# Mutating a minibinder against a DUF2716 domain-containing protein

The target was a DUF2716 domain-containing protein from Actinomycetes.

Target sequence: MTWSPDEVEPPIRVEDVSSAGWIEENVGGFDSGVHALLPAGFEAYVRLLHPSEPSDGRFERWAEVAQRSGRTLHPLARFEDVAGPGDEPPWQGSLPAPVLAALCPVLAAETGTPRQCLFGLWEGWGWSDAGGPMVQLSGRAYTLYEGPIEAALATGDRSAGVFFPQSPNLWWPRDRAWCVATDVDLDSTYIGGSARLAERLAGEPDIEVVPVALNDRLG

Starting binder: DERLRRFLGRSPRIALRFGRYARRQGFSADEALRIVRENTDDEIYAFVEVRIRAEEAEEERRR

Predicted structure:
């Protein structure tokens, strides 16, 4: 997988947040499990487990961590349920770049509008645009941006001349074929979409997903 | 800058990821570590330096 931040343009700020209304009006409260992050109505919901990043820099599936520790990975596990000594916790609040790069083509194939996606970025990151209307979801505020799906690879901080990626916290295509949510406090990303999307995600070597129900607890 | 200092200072693992991304983007280990040192405390810098230098050495052995 090869990717250069200079080859992908960041998404553009959108001040009219009405395109997020279908999410804002159709999620549950902060204690609603997966439904706190994603609207009802999709055929399938999956939990994408952010990989462990061991000290040698190689990303590992939770299944590999669990196998090494002699522990069982169940669909609602927390990382500490599977981790042993020396296992590094996954990154919270953002997908690591290799997973994000693997995710984008799969998501693009499952929408009729891959060139017109909406991205919500948590205001608390501090590098995103300030002021103006924001998307409100489960007690958090997000600045809204628009661009083609690959623009998700270009969100992040650039202040030291180094691109430090931060994947979108909330994103969906204009035709609403799927919705992806990464809460800032979680080491998992939740995706709602078609059964075909769920199957494709499960088949990707760089992506680890487990099926979840909308009322399952967040992990 | 002040935002970078706040962000990299949140944890040693965030600062390490920054160093790794810098190196993937063509910065040398020295350049990456200088940015980390300028924007973190001594404890975070030491954590990052050990790991970035080990990765640099491993890459040199594979060449």
């Amino acid at each position: 997988m090869t990717w250069s931040p200079d080859e992908v343009e960041p998404p553009i700020r959108v001040e009219d947040v009405s395109s997020a209304g279908w999410i804002e009006e159709n999620v549950g409260g902060f204690d609603s499990g997966v439904h706190a992050l994603l609207p009802a109505g999709f055929e399938a919901y999956v939990r994408l487990l952010h990989p462990s990043e061991p000290s040698d820099g190689r990303f590992e599936r939770w299944a590999e961590v669990a196998q090494r520790s002699g522990r069982t990975l169940h669909p609602l596990a927390r990382f500490e349920d599977v981790a042993g000594p020396g296992d590094e916790p996954p990154w919270q609040g953002s997908l690591p770049a290799p997973v994000l790069a693997a995710l984008c083509p799969v998501l693009a194939a499952e929408t009729g509008t891959p060139r017109q996606c909406l991205f919500g970025l948590w205001e608390g990151w501090g590098w995103s645009d300030a002021g103006g209307p924001m998307v409100q979801l489960s007690g958090r505020a997000y600045t809204l941006y628009e661009g083609p799906i690959e623009a998700a690879l270009a969100t992040g901080d650039r202040s030291a001349g180094v691109f430090f990626p931060q994947s979108p916290n909330l994103w969906w295509p204009r035709d609403r074929a799927w919705c992806v949510a990464t809460d800032v406090d979680l080491d998992s990303t939740y995706i709602g979409g078609s059964a075909r999307l769920a199957e494709r995600l499960a088949g990707e070597p760089d992506i680890e997903v487990v099926p979840v129900a909308l009322n399952d607890r967040l992990g | 800058d002040e935002r970078l200092r706040r962000f990299l200072g949140r944890s040693p693992r965030i600062a390490l990821r920054f160093g790794r991304y810098a190196r993937r983007q063509g910065f040398s280990a020295d350049e990456a570590l200088r940015i980390v040192r300028e924007n973190t405390d001594d404890e975070i810098y030491a954590f990052v330096e050990v790991r970035i230098r080990a990765e640099e050495a491993e890459e040199e052995r594979r060449r």

Every structure and outcome here was computed, and none was measured in an experiment.

## Round 1: R17L+Q25I

Both mutations fell in the binder's second helix. R17 formed a salt bridge with target E53 and lay against target W91 and F164, while Q25 touched target F163 and hydrogen-bonded to its backbone.

The variant was predicted to bind far more weakly and was dropped. It had no reliable placement on the target. Neither hydrophobic replacement could supply those polar bonds, a plausible cause, although their effects could not be separated.

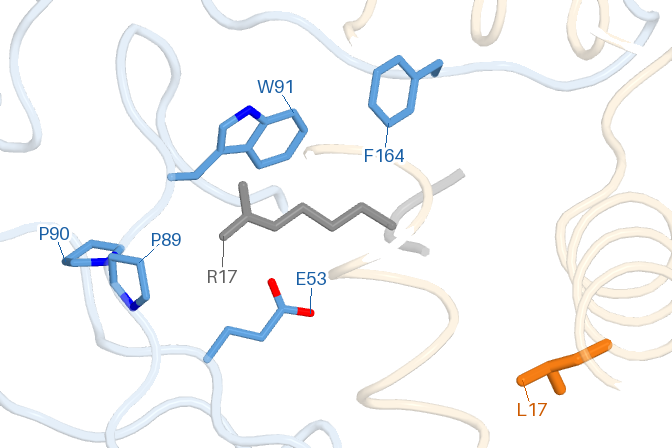
R17L, laid onto the earlier pose near target E53, W91 and F164, with the old side chain gray, the new one orange and target residues blue. The close-ups each come from a single predicted structure, whose polar contacts are dashed; a bond that most other predictions lack is treated as absent in the text.

## Round 2: R17K+F18N

Binder R17 became lysine, and its neighbor F18, which rested on target A160, V162 and F164, became asparagine.

The modelled interaction got weaker, leaving the start as the working design. Again the pose was uncertain. The pair kept the positive charge but gave up a guanidinium group and an aromatic ring, and either loss could have mattered.

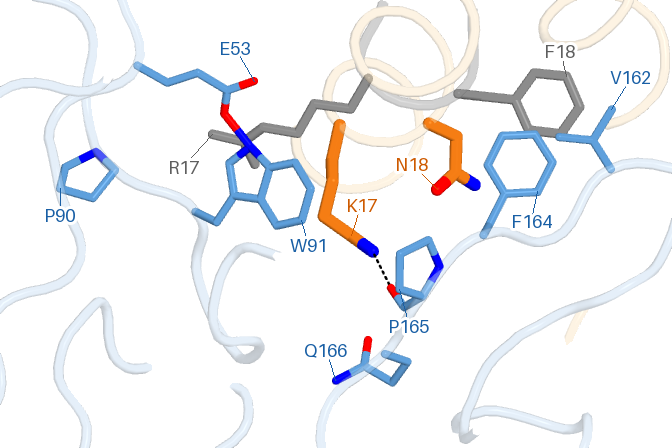
R17K+F18N beside target E53, W91, V162 and F164.

## Round 3: Y21T

One turn along helix 2, binder Y21 leaned on target F164 and P165.

With threonine there, the binder was predicted to bind more tightly, and this became the working design. T21 kept only the F164 contact. Binder F27 now reached target G161 and binder E55 met target S55, while binder L4 lost its packing against target A160. The smaller side chain may have let the binder settle more comfortably.

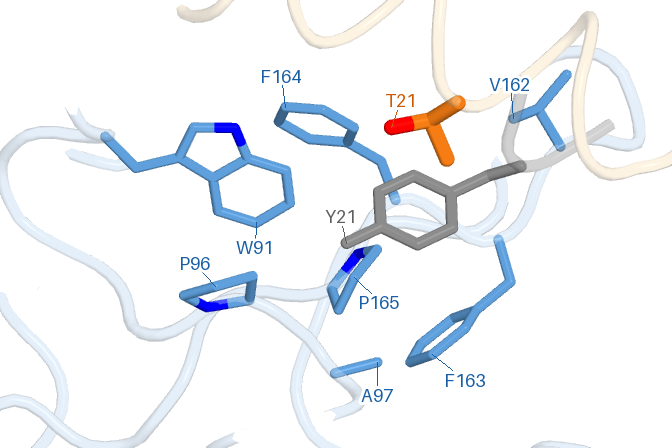
Y21T near target F163, F164 and P165.

## Round 4: E55Q

Binder E55, in helix 4, sat against target S55 and was exchanged for its neutral amide.

Predicted binding was essentially unchanged, so glutamate stayed. Q55 only grazed target S55 and G57, suggesting that neither the charge nor this contact contributed much.

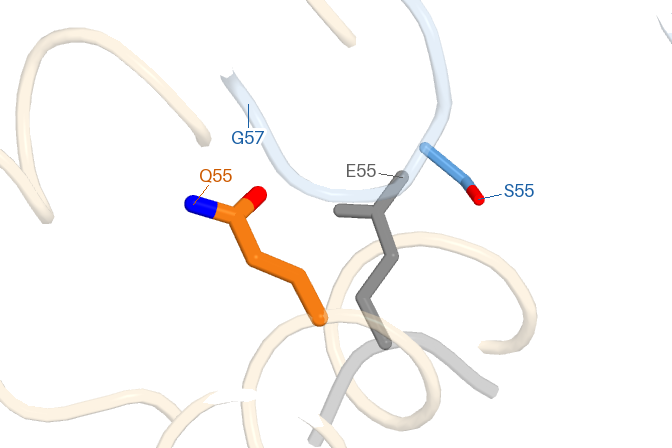
E55Q with target S55 and G57.

## Round 5: T21F

This mutation put a ring back at binder position 21, where threonine touched target F164.

The variant was predicted to bind worse, and T21 was retained. Phenylalanine covered target F163, F164 and P165, and helix 1 gained contacts too. However, binder A22 and F27 lost their respective contacts with target V162 and G161, and binder Q25 lost its hydrogen bond to target F163. As with tyrosine, the bulk probably kept neighboring residues from seating well.

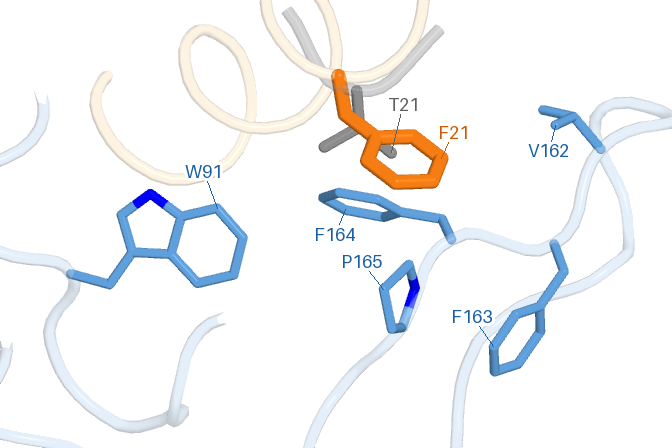
T21F alongside target V162, F163, F164 and P165.

## Round 6: R17N

In the working design, binder R17 lay against target W91 and F164 and hydrogen-bonded to the backbone of target Q92.

Asparagine weakened the modelled interaction and was not kept. It touched both rings but lacked the bond to Q92, probably because it was too short. A new salt bridge between binder R62 and target D56 apparently did not compensate.

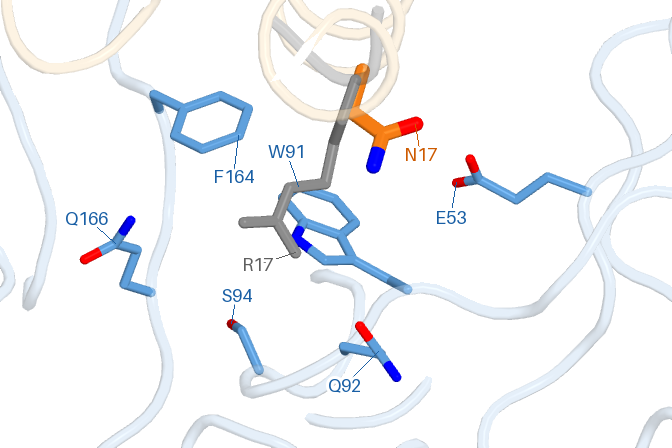
R17N among target W91, Q92 and F164.

## Round 7: F7L+E55D

Two binder side chains were made smaller: F7 in helix 1, which touched target W125, and E55, beside target S55.

The pair was predicted to bind better, and both mutations were carried forward. L7 contacted target W125 and F164, D55 merely brushed target S55, and binder R3 picked up target W127. Leucine may have fitted between the aromatic rings more easily, but neither mutation was tested alone.

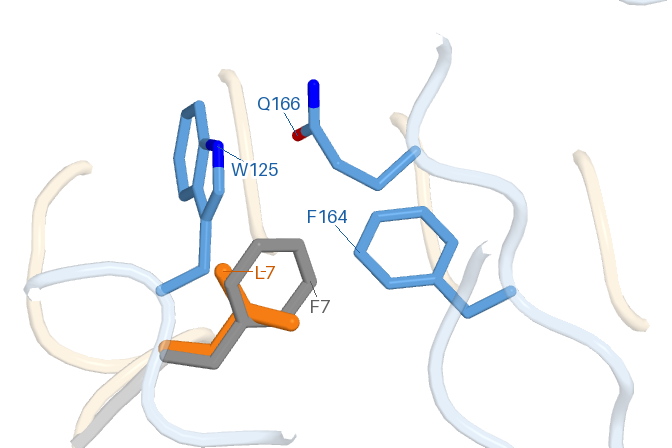
F7L with target W125, F164 and Q166.

## Round 8: V50P

Binder V50, in helix 4, had no lasting contact with the target.

Proline left predicted binding about where it was and was not adopted. It too stayed clear of the target, which likely explained the indifference. Proline generally destabilizes helices, though, so the fold might be less tolerant than this suggested.

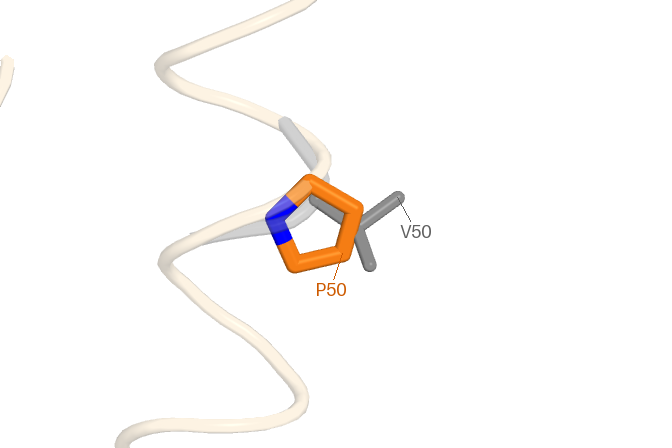
V50P, with no target residue near enough to draw.

## Round 9: R3V

Early in helix 1, binder R3 rested on target G126 and W127 and hydrogen-bonded to both backbones.

The modelled interaction held steady with valine, and the working design kept arginine. V3 preserved the packing without the hydrogen bonds, so those bonds seemed to offer little net benefit.

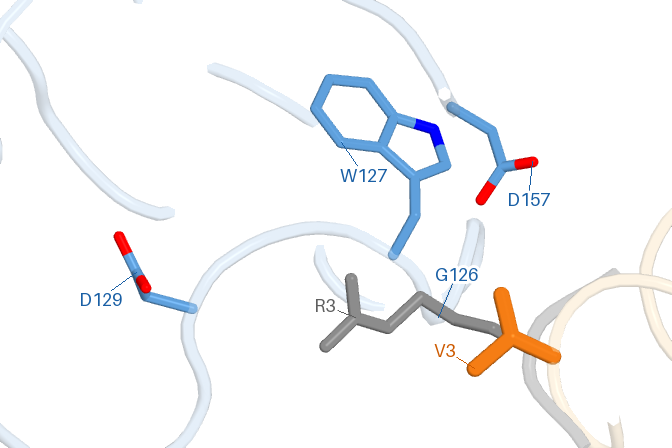
R3V next to target G126, W127 and D157.

## Round 10: L4E

The next binder residue, L4, only skimmed target D157, S159 and A160.

With glutamate there, the binder was predicted to bind much more weakly, so leucine stayed. E4 found no stable partner, and helix 1 loosened: binder R3, L7 and R10 lost packing against target W127, F164 and W122, respectively. Repulsion from target D157, or the loss of a leucine that helped position the helix, could have been responsible.

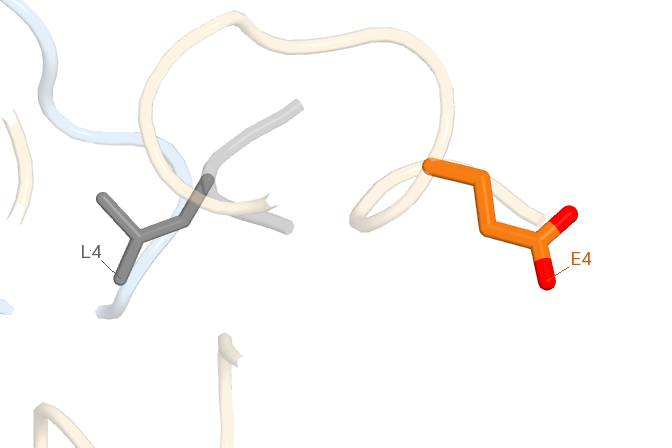
L4E, with the old binder laid onto the new pose and no target residue within drawing distance.

## Round 11: I35H

Binder I35 reached from helix 3 to target A160.

Histidine made the modelled interaction weaker and was rejected. It still touched A160, while binder R3 slipped off target W127. These contacts did not clearly explain the result, although a polar ring may have suited alanine's methyl group less well.

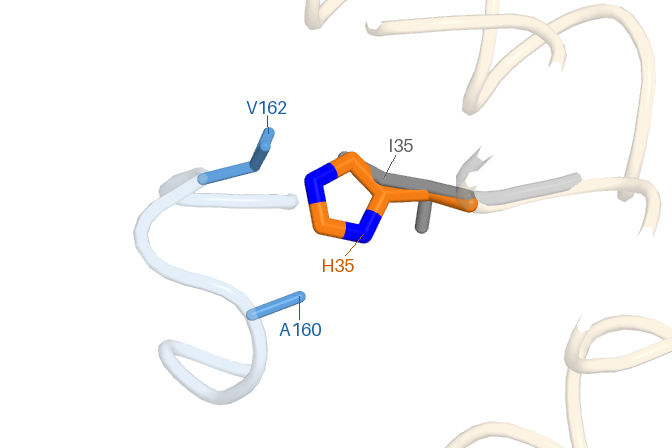
I35H near target A160 and V162.

## Round 12: R17Q

Glutamine replaced binder R17, which still lay on target W91 and F164 and bonded to the target Q92 backbone.

The variant was predicted to bind about as well, and R17 remained. Q17 preserved all those contacts. Binder R13 and R20 lost their salt bridges to target E88, and binder S11 gained a hydrogen bond to target Q92, among other shifts. Since glutamine is one methylene longer than asparagine, reach and hydrogen bonding appeared to matter more here than charge.

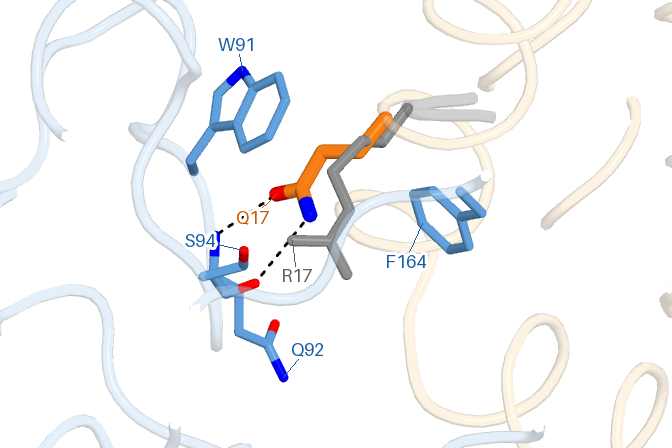
R17Q beside target W91, Q92, S94 and F164.

## Round 13: R13M+R24N

On helix 2, binder R13 paired with target E88 and touched target P89, while binder R24 formed a salt bridge with target E53.

The double mutant was predicted to bind worse and was set aside. M13 made only glancing contact with P89, N24 made no persistent contact, and binder R17 lost its bond to target Q92. Removing positive charge opposite acidic residues was a likely cause, but the blame could not be divided, and the R13 bridge had vanished without evident cost in round 12.

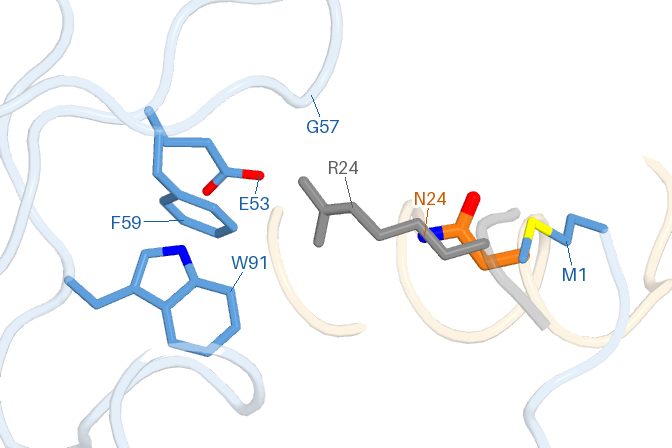
R24N with target E53, F59 and W91.

## Round 14: R3Q

Binder R3, with its packing and backbone bonds at target G126 and W127, was changed to glutamine.

This made no appreciable difference to predicted binding and was not carried forward. Q3 engaged only G126. As with valine, the result suggested a tolerant position.

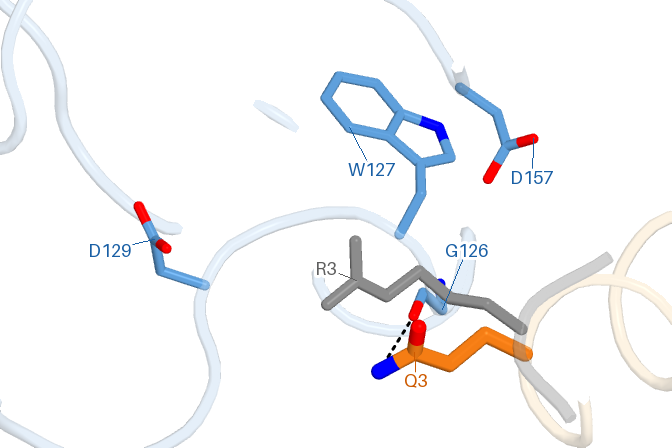
R3Q alongside target G126, W127 and D157.

## Round 15: L7R+L8F

In helix 1, binder L7 contacted target W125 and F164, whereas L8 had no consistent target partner.

The modelled interaction weakened, and both leucines stayed. R7 kept the aromatic contacts and added a hydrogen bond to target Q166, while F8 lightly touched target F164. Placing a charge among the rings may have cost more than the bond returned, or the larger F8 may have disturbed helix packing.

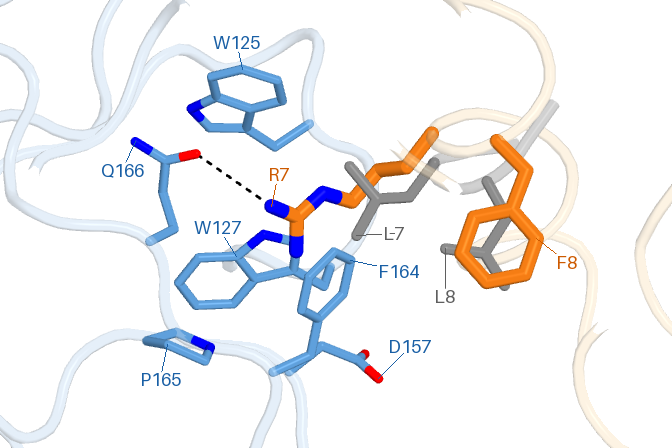
L7R+L8F among target W125, F164 and Q166.

## Round 16: L7I

Binder L7, against target W125 and F164, was exchanged for its isomer isoleucine.

This variant was predicted to bind more tightly and became the working design. I7 kept both partners, and binder R3, R6 and R10 all gained contact with target W125. Moving the branch closer to the backbone probably let helix 1 fit more snugly around that tryptophan.

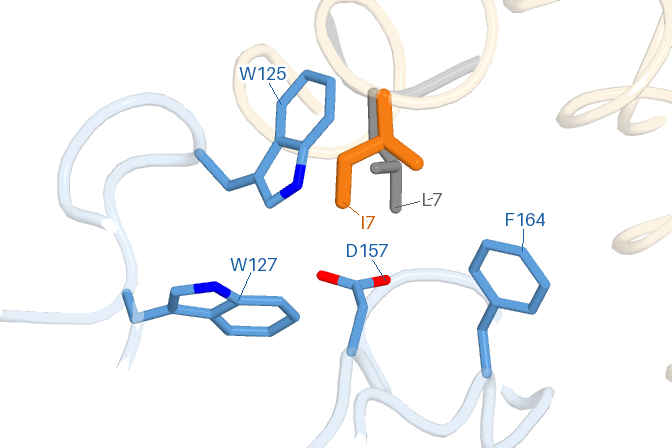
L7I with target W125, W127 and F164.

## The final design: F7I+Y21T+E55D

The best design overall was predicted to bind far more tightly than the start, with a confidently modelled interface.

Final binder: DERLRRILGRSPRIALRFGRTARRQGFSADEALRIVRENTDDEIYAFVEVRIRADEAEEERRR

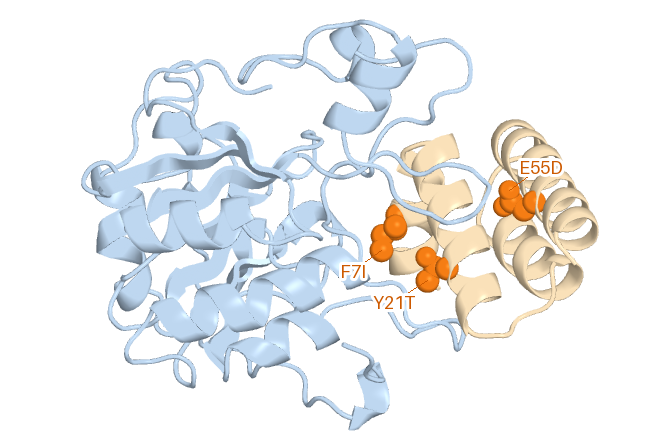
The whole final complex, with the target pale blue, the binder pale orange and the side chains of F7I+Y21T+E55D as orange spheres.

## What this target wants from a binder

The predictions favored compact side chains against the target's aromatic residues. At binder position 7, isoleucine did best against target W125 and F164. At position 21, threonine outperformed both aromatic residues despite touching less of the target. Around them, binder I14, F18, A22, F27 and I35 covered the largely nonpolar target stretch from A160 to F164, and binder Q25 bonded to its backbone, although of these only I35 was mutated alone.

Binder position 17 favored a long hydrogen-bond donor, arginine or glutamine, able to lie against target W91 and F164 while reaching the Q92 backbone. In the final model, binder R10, R13 and R20 paired with the target's acidic D185, E88 and E53, though no single salt bridge was shown to be essential. Binder positions 3, 50 and 55 tolerated the changes tried.

The predictions argued against glutamate at binder position 4 above all other single mutations, and also against asparagine at 17, a ring at 21 and histidine at 35. Paired mutations that stripped helix 2 of polar contacts, or put arginine and phenylalanine at 7 and 8, were disfavored as well.